User: The target is a lipocalin-like domain-containing protein from Vibrionales.

Target: MIDRNELAGTRWHCKTIKTGFMTQAFQPYQSLYERMTFTFQSDDTFMITESVKIEGKDGQVSKLEHHSSGRYSLKDGELSISIVDYSPTTETSDPVINQEYSSYEGLNVDYSAIVTEDSLYLFNKNRFEIFNWVCFKVQK

Starting nanobody: QVQLVESGGALVQPGGSLRLSCAASGFTVSNYLMRWYRQAPGKEREWVAGMNRSGRIKSYEDSVKGRFTISRDDARNTVYLQMNSLKPEDTAVYYCNVYFGEEYWGQGTQVTVSS

The two are predicted to dock like this:
Amino acid sequence: MIDRNELAGTRWHCKTIKTGFMTQAFQPYQSLYERMTFTFQSDDTFMITESVKIEGKDGQVSKLEHHSSGRYSLKDGELSISIVDYSPTTETSDPVINQEYSSYEGLNVDYSAIVTEDSLYLFNKNRFEIFNWVCFKVQK
Amino acid sequence: QVQLVESGGALVQPGGSLRLSCAASGFTVSNYLMRWYRQAPGKEREWVAGMNRSGRIKSYEDSVKGRFTISRDDARNTVYLQMNSLKPEDTAVYYCNVYFGEEYWGQGTQVTVSS
């Protein structure tokens, strides 16, 4: 009976539950703070908005923001996401870092998902230790 | 097993052109951010160009903009760097690079620009 997913029509503010270790592109930097909003627009479409603060080893802070969107499915606690569009709104002066985030375009990610009334937990099945999210439902 | 093999490096006169190739195996290039780096004698390896996984967004280091073009052939699983209007300061070993769970580099191909 219920093939309709629990995420459709919901919006979530998310933070990572683990500070990810960075690729070589991030070697000049010492910390990364990410905020992400997941908006599940329909039964199979979604958008994310991500705001990133990145601190260099010299203590300077840069900011990157983007909107990304695509398709998703939720089945048996498995959330699959395909990102088809990446639209940066704020970029850093470092083109190498900016390009890291541009690879959201074309990204496919599988999560183990736990959905409750007010919380969403996403555990990345491809790389457990880098992109896990703890999310809280936007109340409106 | 992930492997990157660069080729196409040569001795060329200033103003000349070369096309470098990076043949990849063990992964599909269109699923990953692919980059070219170079290293001149006595210098640190520096980023030259990159292309995101969709192939839509290409970025270049300032000194090569307008002269170098990154591209790929998905059927051959190969990334290219077309280098035009070559200058002596482009002399370096050129490497392609991918992050596939960890950093992978090819062995490099030597480009020498000299009169």
């Amino acid at each position: 009976m219920i093939d309709r997913n629990e995420l459709a029509g919901t919006r979530w503010h998310c933070k990572t539950i683990k500070t990810g270790f960075m690729t070589q592109a991030f070697q000049p930097y010492q910390s990364l703070y990410e905020r992400m909003t997941f908006t599940f627009q329909s039964d199979d479409t979604f958008m994310i908005t991500e705001s990133v603060k990145i601190e260099g080893k010299d203590g300077q802070v840069s900011k990157l923001e983007h909107h990304s969107s695509g398709r998703y499915s939720l089945k048996d606690g498995e959330l699959s996401i395909s990102i088809v569009d990446y639209s940066p709104t704020t970029e850093t002066s470092d083109p190498v870092i900016n390009q890291e985030y541009s690879s959201y375009e074309g990204l496919n990610v599988d999560y183990s998902a736990i959905v409750t009334e007010d919380s969403l937990y996403l555990f990345n099945k491809n790389r457990f230790e880098i992109f896990n999210w703890v999310c809280f439902k936007v109340q409106k | 097993q992930v492997q990157l093999v660069e080729s196409g490096g040569a001795l060329v006169q200033p103003g000349g052109s070369l096309r470098l190739s990076c043949a990849a195996s063990g992964f599909t290039v269109s699923n990953y951010l692919m980059r070219w780096y170079r290293q001149a004698p006595g210098k640190e390896r520096e980023w030259v160009a990159g292309m995101n996984r969709s192939g839509r967004i290409k970025s270049y280091e300032d000194s090569v903009k307008g002269r170098f073009t990154i591209s790929r052939d998905d059927a051959r699983n190969t990334v290219y760097l077309q280098m035009n209007s070559l200058k002596p300061e482009d002399t370096a070993v050129y490497y392609c690079n991918v992050y596939f769970g960890e950093e992978y580099w090819g062995q490099g191909t030597q480009v020498t620009v000299s009169s």

Reply: All structures and binding changes here are computational predictions, not measurements.

User: What happens with L to K at position 33 and S to R at position 54 of the binder?

Reply: L33 in CDR1 rests against target Q99 and E100, while S54 in CDR2 hydrogen-bonds to target E105. Computed binding goes down sharply. No reliable pose emerges, and neither substitution can be blamed individually.

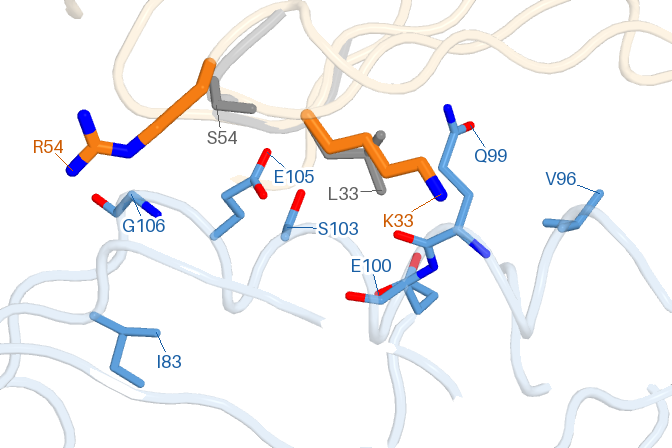
Positions 33 (L to K) and 54 (S to R) near target E100 and E105, with old side chains gray, new ones orange and target residues blue. Here and below, any dashes link polar atoms that lie close in one sampled model; the text counts only contacts that most of the models share.

User: And N to L at position 52?

Reply: N52 in CDR2 touches target S102 and S103, hydrogen-bonding to the S102 backbone. The predicted loss is large, with no dependable pose. Leucine may fit poorly against these small polar residues.

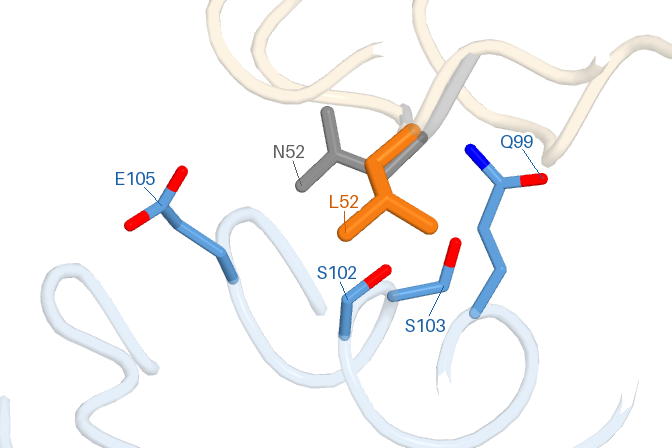
N to L at position 52, near target S102 and S103.

User: What about L to N at position 33 with R to D at position 56?

Reply: L33 contacts target Q99 and E100; R56 in CDR2 bonds to the target's Y86 backbone and forms a salt bridge with E105. The mutant badly underperforms in silico. Its placement is uncertain, but aspartate would plausibly repel E105.

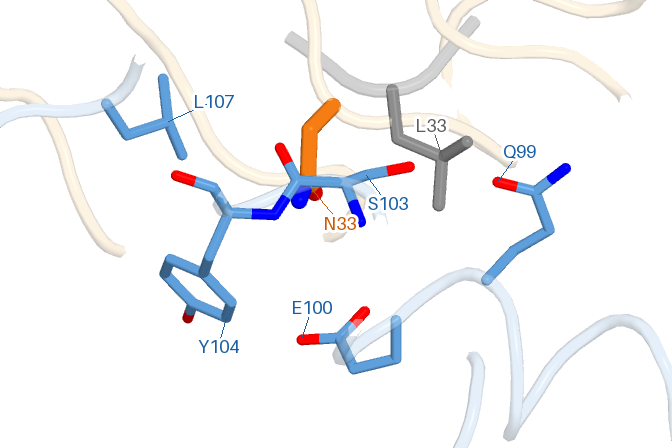
L to N at position 33, near target Q99 and E100.

User: F to Y at position 100?

Reply: F100 in CDR3 has no persistent target contact here. Computed binding holds level. Tyrosine finds no steady partner either, and the parent sequence stays.

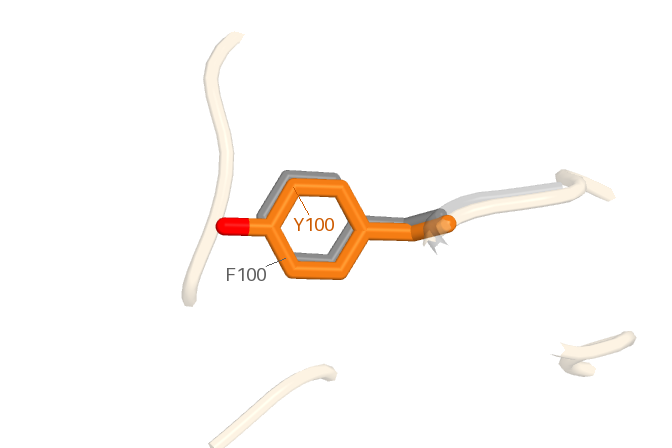
F to Y at position 100, with no target residue nearby.

User: G to R at position 50?

Reply: The backbone of G50 in CDR2 hydrogen-bonds to target Q99. The modelled interaction gets much weaker. No convincing pose remains, perhaps because arginine needs more room than this site offers.

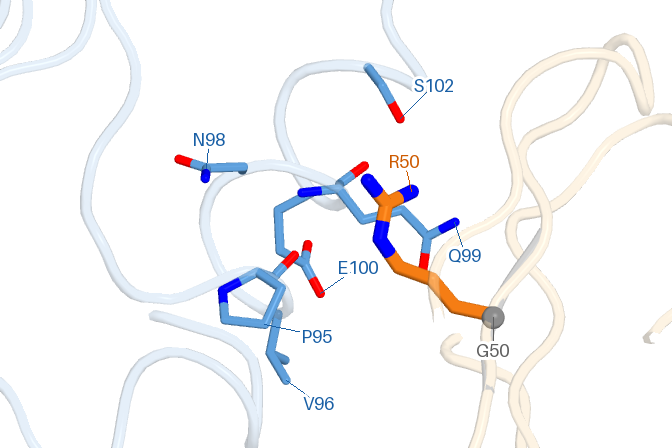
G to R at position 50, near target V96 and Q99.

User: How does K to T at position 58 fare?

Reply: K58 in CDR2 only grazes target Q99. The result is a predicted gain, so T58 enters the parent sequence. Threonine grazes Q99 too, leaving the improvement unexplained by contacts.

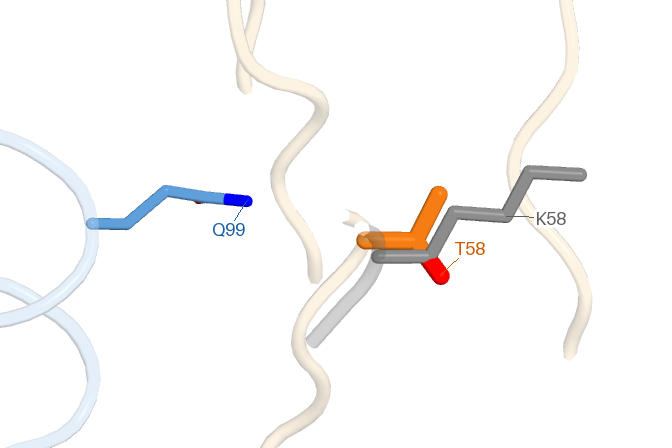
K to T at position 58, near target Q99.

User: I to L at position 57?

Reply: I57 in CDR2 lies against target S102, its backbone bonding to target Q99. Computed binding goes down. Leucine only brushes S102 and loses that bond, although binder R35 gains one to Q99. Different branching probably spoils the fit.

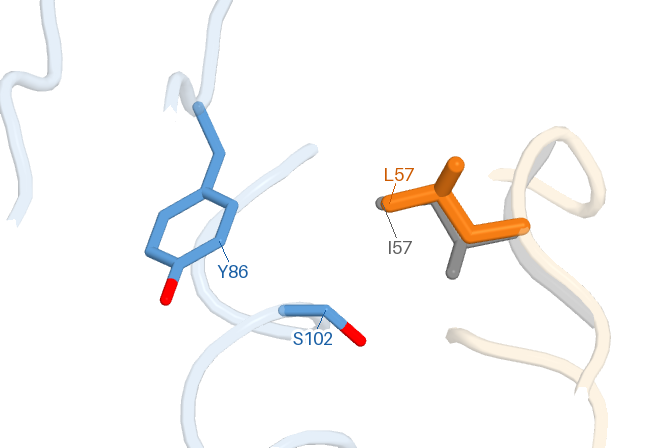
I to L at position 57, near target Y86 and S102.

User: R to K at position 53 plus S to G at position 59?

Reply: In CDR2, R53 hydrogen-bonds to target S103 and lies along E105, G106 and L107; S59 skims target P95 and Q99. A large predicted loss follows. Without a trustworthy pose, the cause stays unclear.

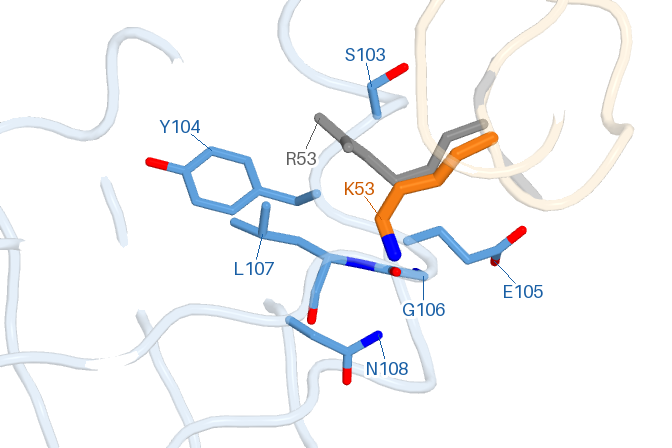
R to K at position 53, near target S103 and E105.

User: What about S to Y at position 59 and F to L at position 100?

Reply: S59 skims target P95 and Q99, and in this parent sequence F100 touches target F128. The modelled interaction gets weaker. Y59 reaches target N98, Q99 and S102, but L100 loses F128, and hydrogen bonds shift or vanish at binder R35, G50 and N52. Those disruptions may outweigh the additions.

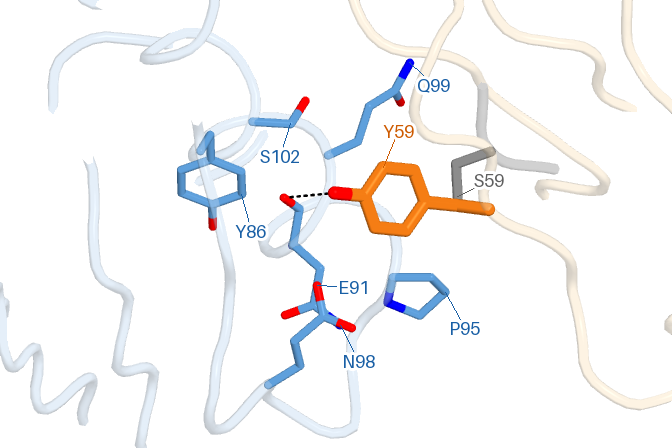
S to Y at position 59, near target N98, Q99 and S102.

User: S to K at position 54 with F to V at position 100?

Reply: S54 bonds to target E105, and F100 meets target F128. Computed binding is essentially unchanged, so neither substitution is kept. K54 lies against target E105 and G106 without the hydrogen bond, while V100 has no steady partner. The old contacts seem dispensable in this combination.

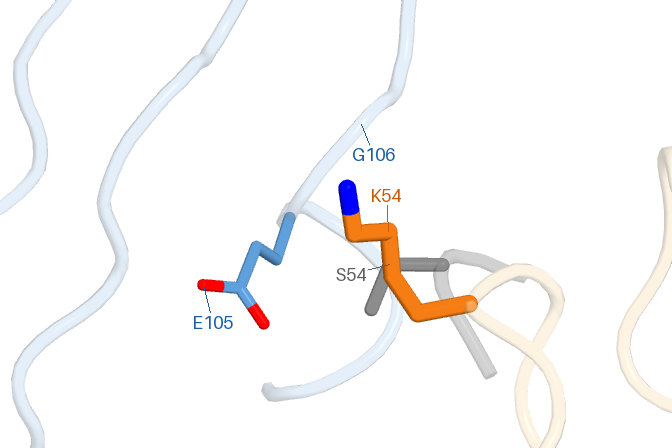
S to K at position 54, near target E105 and G106.

User: R to K at position 53 with S to D at position 54?

Reply: R53 contacts target S103 and E105 through L107, and S54 bonds to E105. This mutant strongly underperforms in silico, with no reliable pose. Repulsion between aspartate and E105 is plausible, though that substitution is not tested alone.

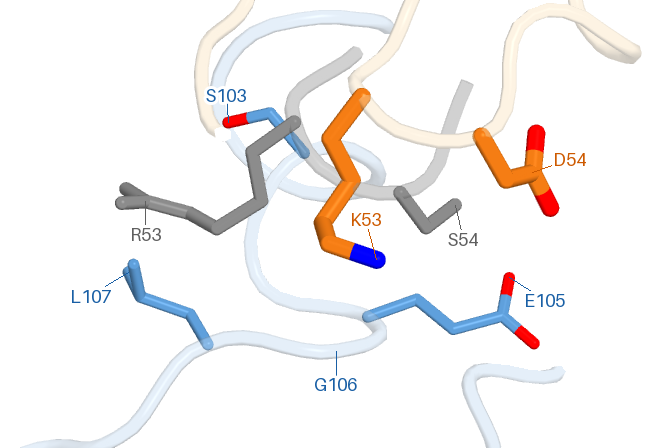
Positions 53 (R to K) and 54 (S to D), near target E105.

User: N to A at position 52 and Y to R at position 99?

Reply: N52 bonds to the target's S102 backbone; Y99 in CDR3 rests on target M22 and T23. The pair brings a predicted loss. R99 forms a salt bridge with target E100, but A52 loses contact, and binder G50 and R53 lose backbone hydrogen bonds. The bridge apparently cannot compensate.

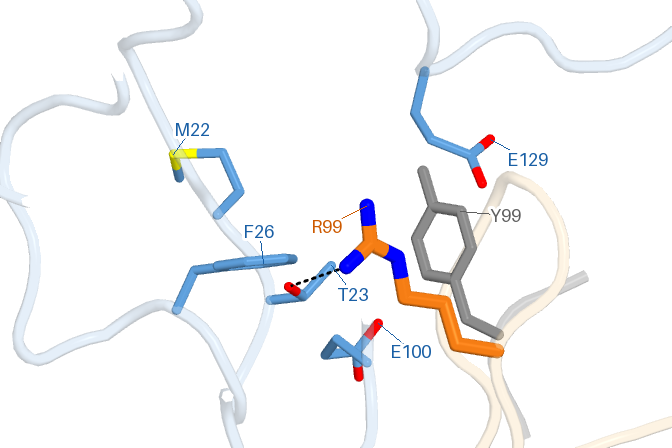
Y to R at position 99, near target T23 and E100.

User: How about I to F at position 57 and S to R at position 59?

Reply: I57 contacts target S102 and Q99, while S59 hardly reaches target P95 and Q99. Computed binding goes up, and both substitutions join the parent sequence. F57 adds packing against target Y86 and P88; R59 forms a salt bridge with target E91 and a hydrogen bond with Q99. The broad ring and long charged side chain probably reach surface their predecessors miss, though their contributions cannot be separated.

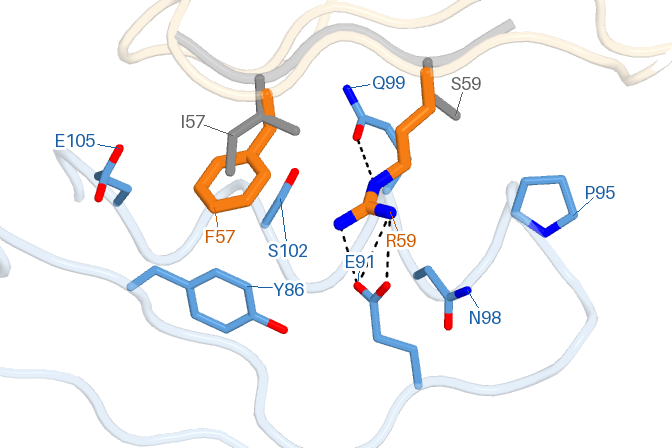
Positions 57 (I to F) and 59 (S to R), near target Y86 and E91.

User: N to E at position 52?

Reply: N52 still bonds to the target's S102 backbone. The modelled interaction gets far weaker, with no settled pose. Glutamate may be too long, and brings negative charge near target E100 and E105.

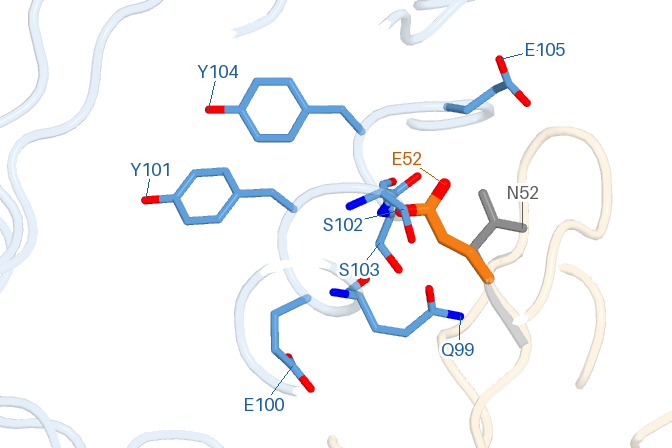
N to E at position 52, near target E100, S102 and E105.

User: R to K at position 53 with G to P at position 101?

Reply: R53 bonds to the target's S103 backbone and lies along E105 through L107; G101 in CDR3 grazes target F128. Predicted binding stays about the same, and the parent sequence stands. K53 bonds to the target's G106 backbone instead, and P101 makes no lasting contact. Lysine thus looks tolerable here, suggesting its partner substitutions matter in the earlier losses.

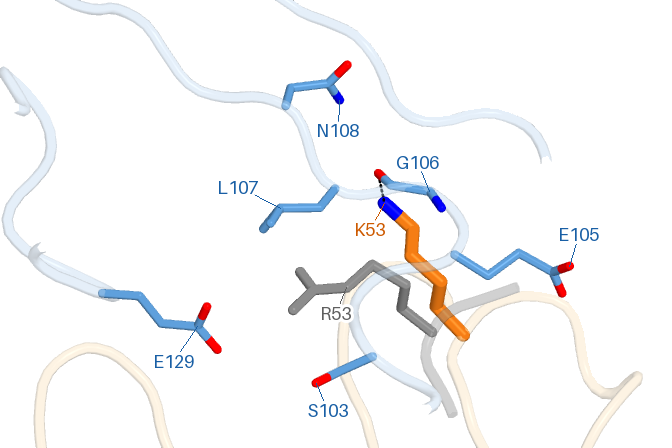
R to K at position 53, near target S103 and G106.

User: L to N at position 33 with N to S at position 52?

Reply: L33 touches target Q99 and E100, and N52 bonds to target S102. The mutant outperforms in silico and becomes the parent sequence. N33 hydrogen-bonds to target E100 and touches S103, while S52 stays against S102 without a hydrogen bond. Binder R53 regains its backbone bond to S103. Compact polar side chains seem to suit this polar helix, and the earlier loss involving N33 now points more toward D56.

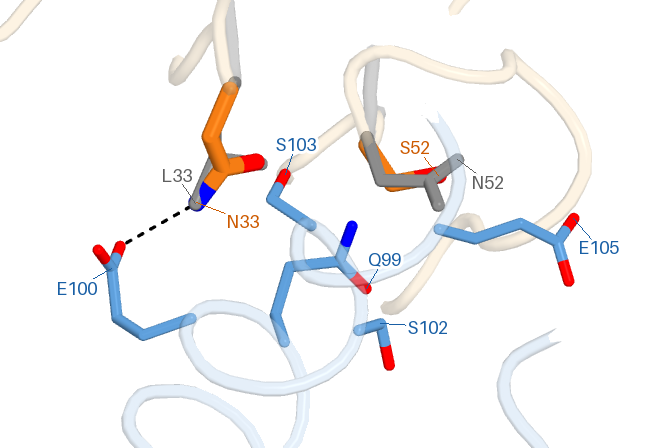
Positions 33 (L to N) and 52 (N to S), near target E100 and S102.

User: S to F at position 54?

Reply: S54 hydrogen-bonds to target E105. Computed binding goes down steeply, leaving no credible pose. Since flexible lysine is tolerated without that bond, the likely problem is a rigid, nonpolar ring beside the acidic residue.

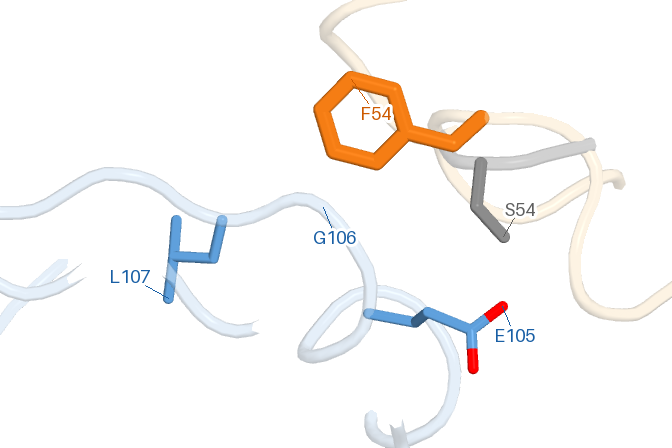
S to F at position 54, near target E105 and G106.

User: N to R at position 33 and R to S at position 59?

Reply: N33 bonds to target E100; R59 pairs with target E91 and hydrogen-bonds to N98, Q99 and S102. There is a large predicted loss. R33 forms a salt bridge with E100, but S59 merely brushes target P95, and binder Y37 loses target Q24 and A25. Dismantling the R59 network probably matters, though R33 may contribute.

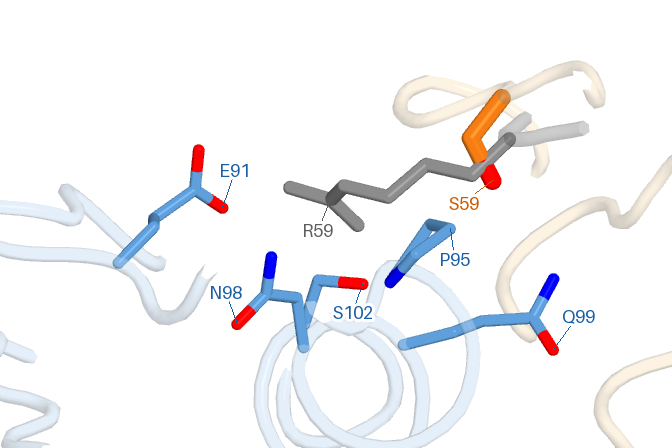
R to S at position 59, near target E91, N98 and Q99.

User: Which design is best overall?

Reply: The one carrying N33, S52, F57, T58 and R59, which far outperforms the starting nanobody in silico.

Final sequence: QVQLVESGGALVQPGGSLRLSCAASGFTVSNYNMRWYRQAPGKEREWVAGMSRSGRFTRYEDSVKGRFTISRDDARNTVYLQMNSLKPEDTAVYYCNVYFGEEYWGQGTQVTVSS

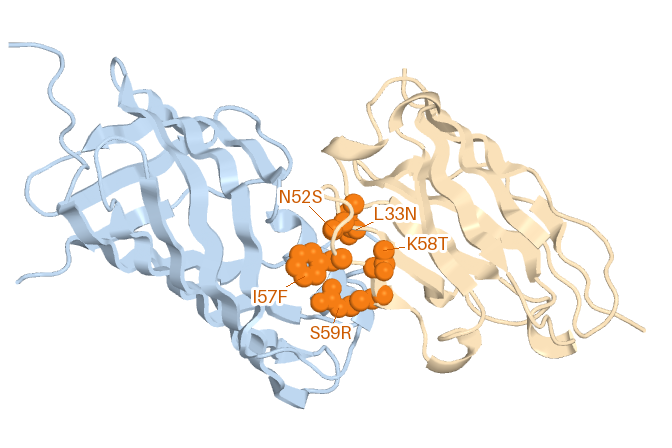
The final complex, with the target pale blue, the binder pale orange and substituted side chains as orange spheres.

User: What does this target want from a binder?

Reply: The predictions favor a CDR2-led grip on the target's helical stretch from P95 to S103 and its acidic neighbors. On the binder, that means arginine at 59 for target E91, arginine at 56 for target D85 and E105, and an aromatic ring at 57 against target Y86 and P88. Compact polar residues suit 33 and 52, a long basic one suits 53, and serine serves at 54. Threonine is favored at 58 for unclear reasons.

Binder R35 pairs with target E100, framework W47 covers the helix, and binder Y37, Y99, E103 and W105 meet the target loop around Q24, though none is tested alone.

The predictions disfavor arginine at 50, leucine or glutamate at 52, phenylalanine at 54 and leucine at 57. Paired substitutions also caution against acidic residues at 54 or 56 and long basic ones at 33.